# A nanobody against an ECF sigma factor

The target was RNA polymerase sigma-24 subunit (ECF subfamily) from Odoribacteraceae, or possibly one domain of it: MIQHASIDDSTLFERITRHDAEAFGIVMRRYAGALYAFAFRIVGDTLAAEDIVQEVFINLWEKRRKLSPGPSLRNFLYLAVRNLSLNHLRMQKNHLAQTNAYLFEQKAGLWVIEEERYRLLSEAIKQLPPRTATVIGYSCDGLSQEEIARKMGITVATVKLLKSHGIQKLKKILGPLSFLLVMMK

The starting nanobody was: DVQLQESGGGSVQAGGSLTLSCTASGLNLRRYLVGWYRQAPGKERELIATIFRSGATIYKDSVQGRFIITRDNTGDNTKSTVTLQMNRLKPEDTAVYYCNTLSFRTGVETWGQGTRVTVSS

The site was mostly helical. The target's Phe24, Met28, Phe57, Ile58 and Trp61 offered a nonpolar surface, bordered by Arg29, Glu50, Asp51 and Gln54. Nanobody residues are numbered sequentially, without an antibody scheme. All structures and binding changes here were computed predictions, not experimental observations.

## 1. I58D

The binder's Ile58, in CDR2, lay against the target's Phe24 and Trp61. With I58D, the variant scored far below the starting design and was dropped. No reliable binding arrangement emerged, probably because a carboxylate is costly to bury against aromatic rings.

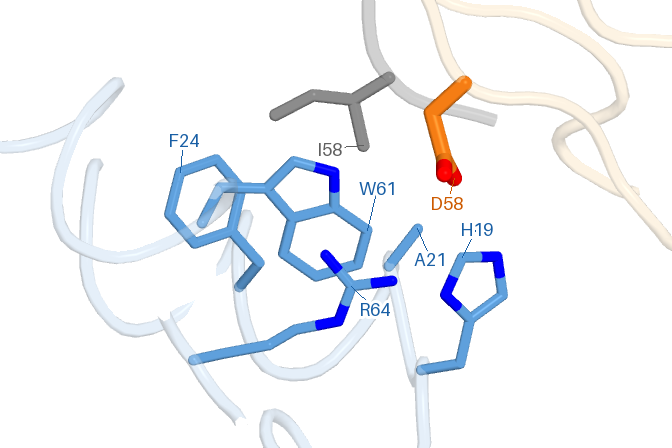
I58D near the target's Ala21, Phe24 and Trp61, with the old side chain gray, the new one orange and target residues blue. Each close-up shows one of several predicted models, with close polar atoms joined by dashes; the text goes by what most predictions agree on, which may be fewer bonds.

## 2. I58V and L102F

I58V shortened the same side chain, while L102F enlarged a CDR3 residue resting on the target's Met28 and Arg29. The pair scored above the start and became the best design so far. Val58 kept both aromatic partners and added the target's Ala21. Phe102 met Arg29 and Ala32, and the binder's Phe104 now reached Met28. Nonpolar packing may have improved, though neither mutation could be credited alone.

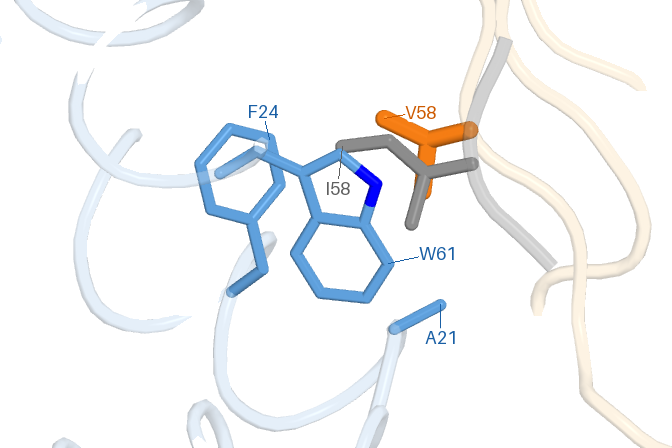
I58V beside the target's Ala21, Phe24 and Trp61.

## 3. F52R

F52R replaced a CDR2 ring nestled among the target's Phe24, Met28, Gln54, Phe57 and Ile58. The variant fell far below the best design so far and was discarded. The model could not place it with confidence; this largely nonpolar hollow probably could not compensate for a buried charge.

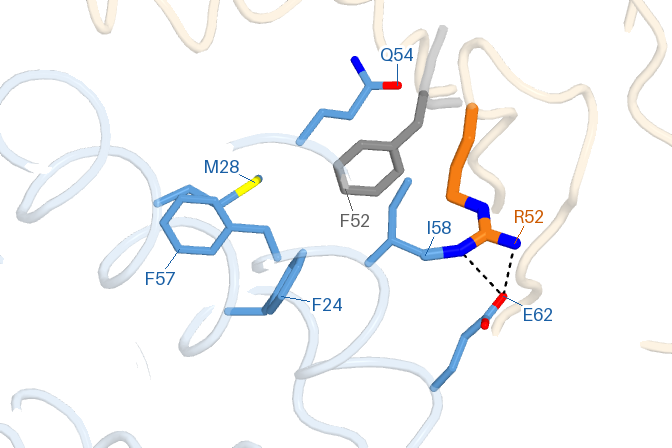
F52R among the target's Phe24, Met28, Gln54, Phe57 and Ile58.

## 4. Y59I and T106P

The binder's Tyr59 only grazed the target's Ala21 and Trp61, and Thr106 in CDR3 had no lasting partner. Together, Y59I and T106P scored below the best design so far, and neither was kept. Ile59 brushed only Ala21, Pro106 lay on the target's Gly33, and the binder's Glu109 lost its packing against Arg29. Proline may have constrained the loop unfavorably, but the two effects were not separated.

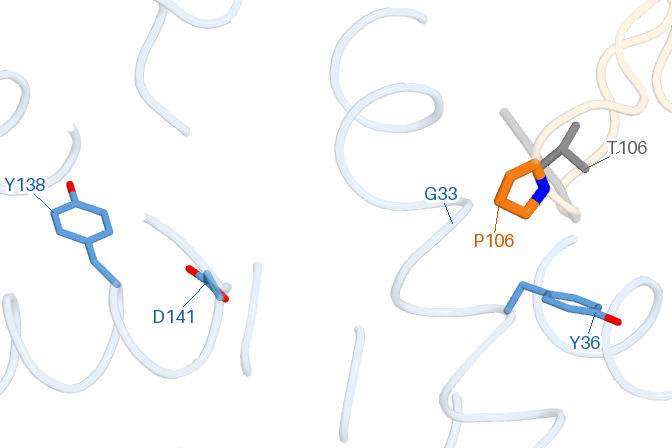
T106P near the target's Gly33 and Tyr36.

## 5. A56I

A56I enlarged a small CDR2 residue touching the target's Ile58. It scored below the best design so far, so alanine stayed. Isoleucine kept that contact and also reached the target's Glu62. Pressing hydrocarbon against a carboxylate may have cost more than the extra contact returned.

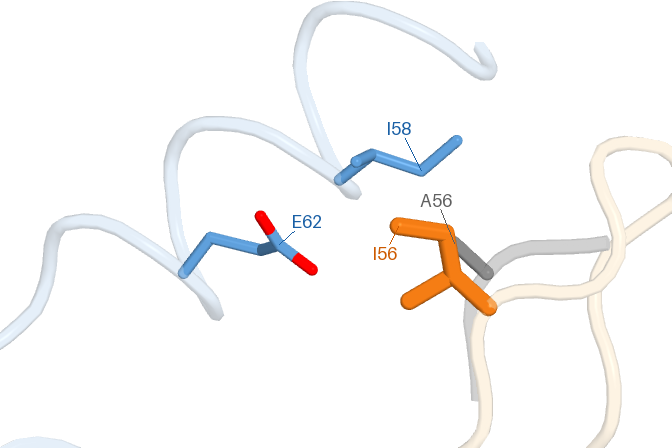
A56I beside the target's Ile58 and Glu62.

## 6. V58G

V58G removed the binder side chain covering the target's Ala21, Phe24 and Trp61. The result was far below the best design so far, and valine remained. No dependable complex was predicted. Since glycine, like aspartate, fared badly here, the position appeared to need nonpolar bulk as well as an absence of charge.

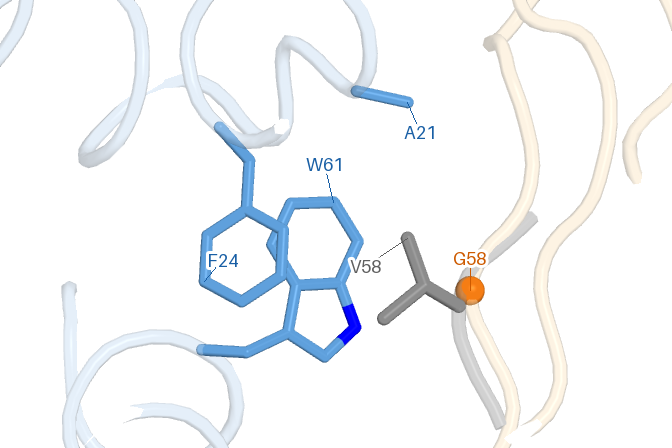
V58G beside the target's Ala21, Phe24 and Trp61.

## 7. S54V

Ser54 in CDR2 made only glancing contact with the target's Ile58. S54V scored about level with the best design so far and was not adopted. Valine touched the same residue just as lightly, suggesting that the position was too peripheral for added hydrophobicity to matter.

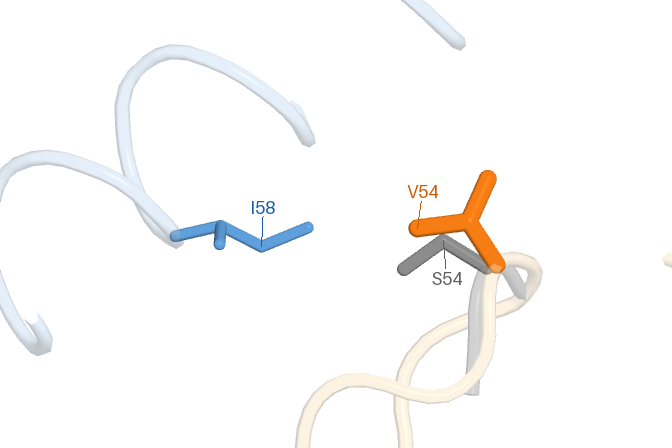
S54V near the target's Ile58.

## 8. R53T

The binder's Arg53 formed a salt bridge with the target's Asp51 and a backbone hydrogen bond to Gln54. R53T scored above the best design so far and replaced it. Threonine gave up the salt bridge but kept the backbone bond, added another hydrogen bond to Gln54 and packed against it. Elsewhere, the binder's Arg31 paired with Glu50, while Arg105 and Glu109 lost their packing on Glu50 and Arg29, respectively. A short polar side chain fitted to Gln54 was apparently worth more than a flexible ion pair.

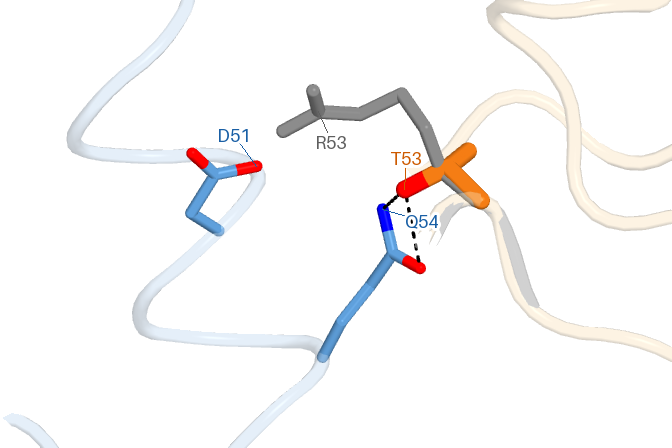
R53T with the target's Asp51 and Gln54, the old binder superposed on the new pose.

## 9. R105F

Arg105 in CDR3 rested on the target's Tyr36. R105F put the variant far below the best design so far, and arginine was retained. Phenylalanine also rested on Tyr36, so the contacts did not explain the drop. Losing a positive charge near the target's Glu50 was one possible cause.

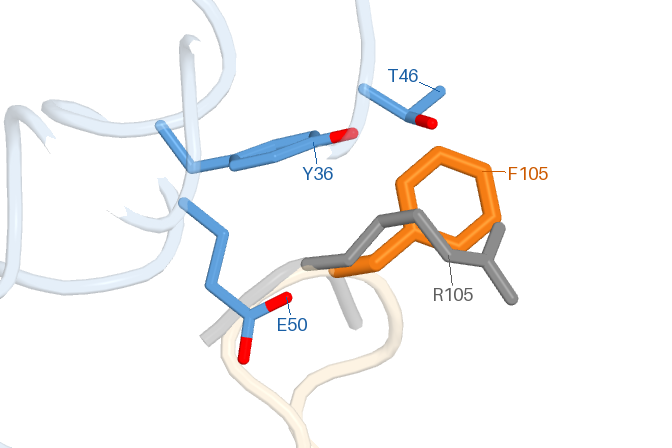
R105F near the target's Tyr36, Thr46 and Glu50.

## 10. F52D

F52D put a short acid in place of the binder ring lying among the target's Phe24, Met28, Gln54, Phe57 and Ile58. This variant scored far below the best design so far and was set aside. As with arginine, its placement was uncertain, suggesting that the hollow tolerated neither sign of charge.

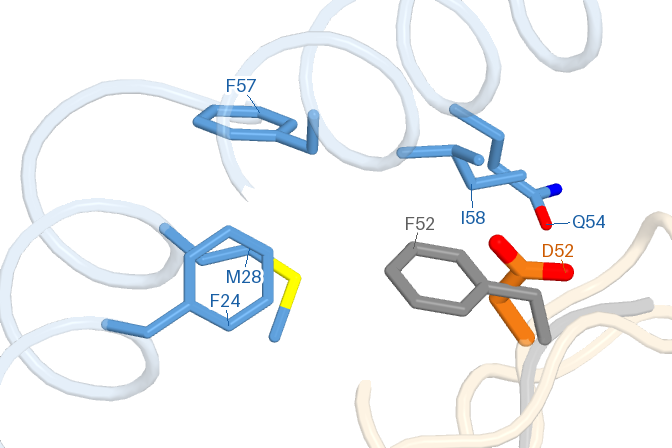
F52D among the target's Phe24, Met28, Gln54, Phe57 and Ile58, the variant superposed on the earlier pose.

## 11. Y32I and F104V

Y32I changed a CDR1 residue with no persistent target contact. F104V shrank a CDR3 residue touching the target's Met28, Ala32, Val53, Gln54 and Phe57. Scoring above the best design so far, the pair was carried forward. Ile32 still had no regular partner, while Val104 lay against Ala32, Glu50, Val53 and Gln54. The binder's Leu33 gained Gln54, Phe102 gained Met28 and Arg105 regained Glu50, although Val58 lost Ala21. The smaller residue may have let its neighbors settle closer, but an indirect contribution from Y32I remained possible.

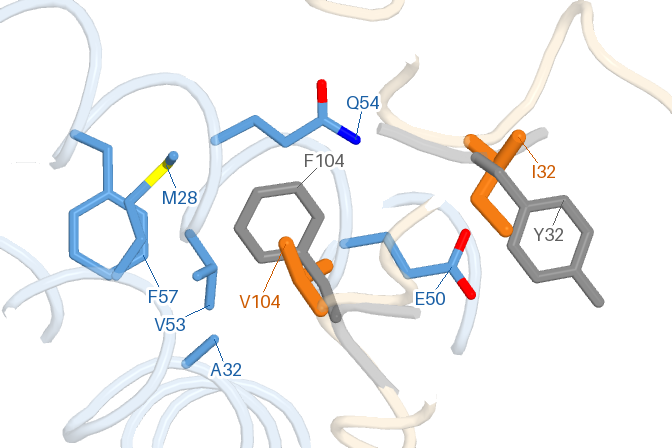
F104V and Y32I, with the target's Met28, Ala32, Glu50, Val53, Gln54 and Phe57.

## 12. R31I and F52V

R31I removed CDR1's salt bridges to the target's Glu50 and Asp51, and F52V shrank the ring in the nonpolar hollow. The combination scored far below the best design so far and was abandoned. The binder shifted: Ile31 found no stable partner, Val52 touched only the target's Ile58, and the binder's Arg30 took up Glu50. The binder's Leu47 also lost its backbone hydrogen bond to Glu22. Lost charge pairing, lost packing or both could have been responsible.

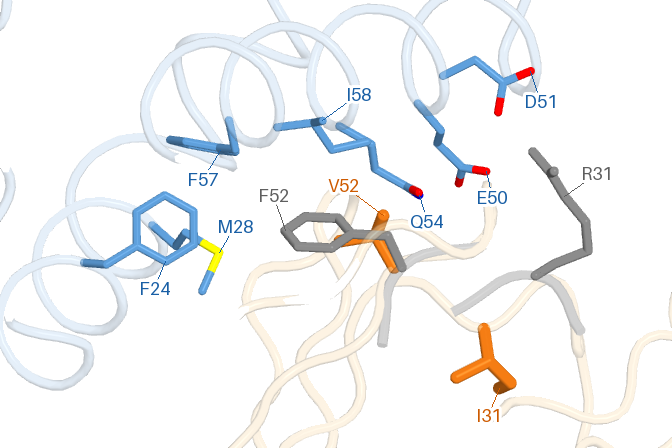
F52V and R31I, with the target's Phe24, Met28, Glu50, Asp51, Gln54, Phe57 and Ile58.

## 13. L33F and F102L

The binder's Leu33 touched the target's Met28 and Gln54, while Phe102 covered Met28, Arg29 and Ala32. L33F with F102L landed far below the best design so far, which stayed unchanged. Phe33 added the target's Phe57, but Leu102 and Val104 both lost Ala32, and Thr53 stopped packing on Gln54. Moving bulk from CDR3 to CDR1 may have disturbed the fit, though either mutation could have dominated.

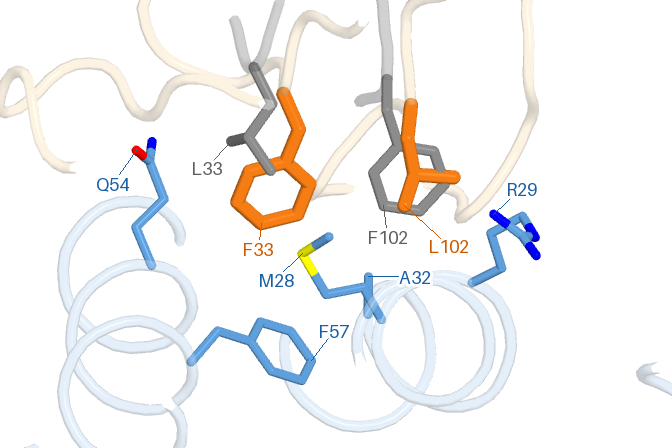
L33F and F102L, with the target's Met28, Arg29, Ala32, Gln54 and Phe57.

## 14. V104G

V104G stripped away the binder side chain lying against the target's Ala32, Glu50, Val53 and Gln54. It scored far below the best design so far, so valine stayed. Glycine merely skimmed Ala32, Gly33 and Tyr36, although the binder's Arg31 gained packing on the target's Leu47 and Glu50. Unlike valine or phenylalanine, glycine probably left a gap and loosened the loop.

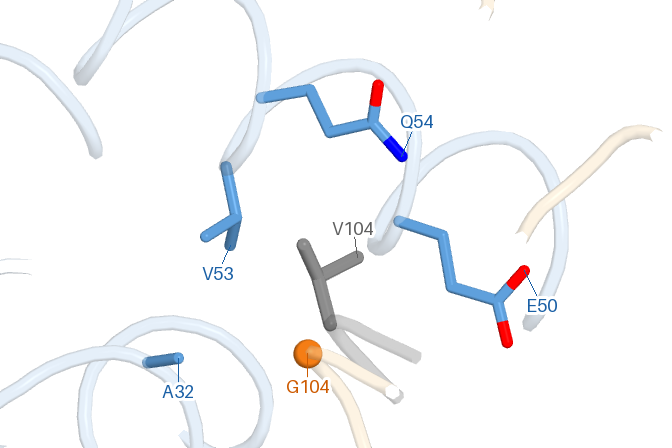
V104G near the target's Ala32, Glu50, Val53 and Gln54.

## 15. L33E and F52Y

L33E placed an acid where leucine touched the target's Met28 and Gln54, and F52Y added a hydroxyl to the ring in the hollow. The variant scored far below the best design so far and was not retained. Glu33 kept only Met28, and Tyr52 lost Gln54 and Phe57. The binder's Asn100 gained a hydrogen bond to Arg29, but its Phe102 lost Met28 and its Leu47 lost Glu22. Burying polar groups was a plausible cost of either mutation.

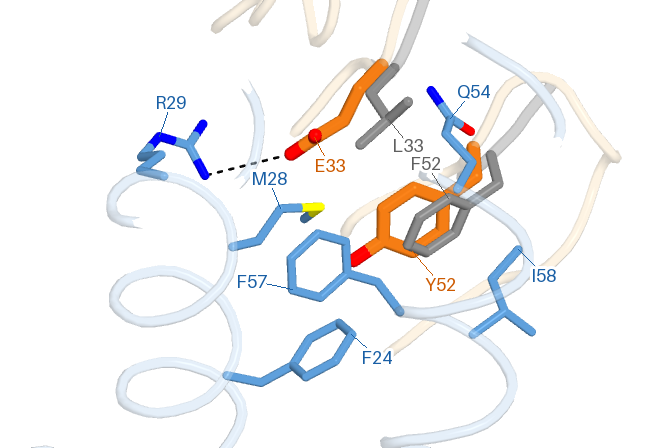
F52Y and L33E, with the target's Phe24, Met28, Arg29, Gln54, Phe57 and Ile58.

## The final design

Variant 11 was the overall best, carrying Y32I, R53T, I58V, L102F and F104V. It scored far above the start, with a confidently predicted interface.

Its sequence was: DVQLQESGGGSVQAGGSLTLSCTASGLNLRRILVGWYRQAPGKERELIATIFTSGATVYKDSVQGRFIITRDNTGDNTKSTVTLQMNRLKPEDTAVYYCNTFSVRTGVETWGQGTRVTVSS

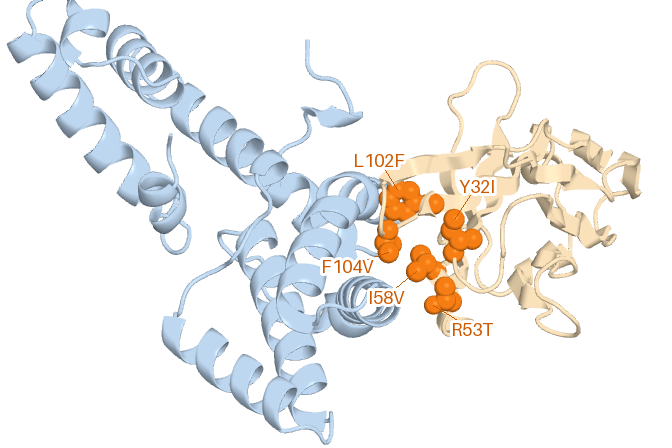
The whole final complex, with the target pale blue, the binder pale orange and side chains that differ from the start as orange spheres.

## What the target wants

The predictions favored a nonpolar core: binder Phe52 in the hollow around the target's Phe24, Met28 and Phe57, and a branched aliphatic residue at binder position 58 against Phe24 and Trp61. Leu33, Phe102 and Val104 extended this packing, although they were supported mainly by paired mutations. At the rim, the model preferred the binder's Thr53 against the target's Gln54, a small Ala56, and Arg105 beside Tyr36 and Glu50. The binder's Arg31 supplied salt bridges to Glu50 and Asp51, while its framework Tyr37 and Leu47 hydrogen-bonded to Arg29 and Glu22.

The predictions argued against charge at binder positions 52 and 58, glycine at 58 or 104, extra bulk at 56, and trading Arg105 for phenylalanine.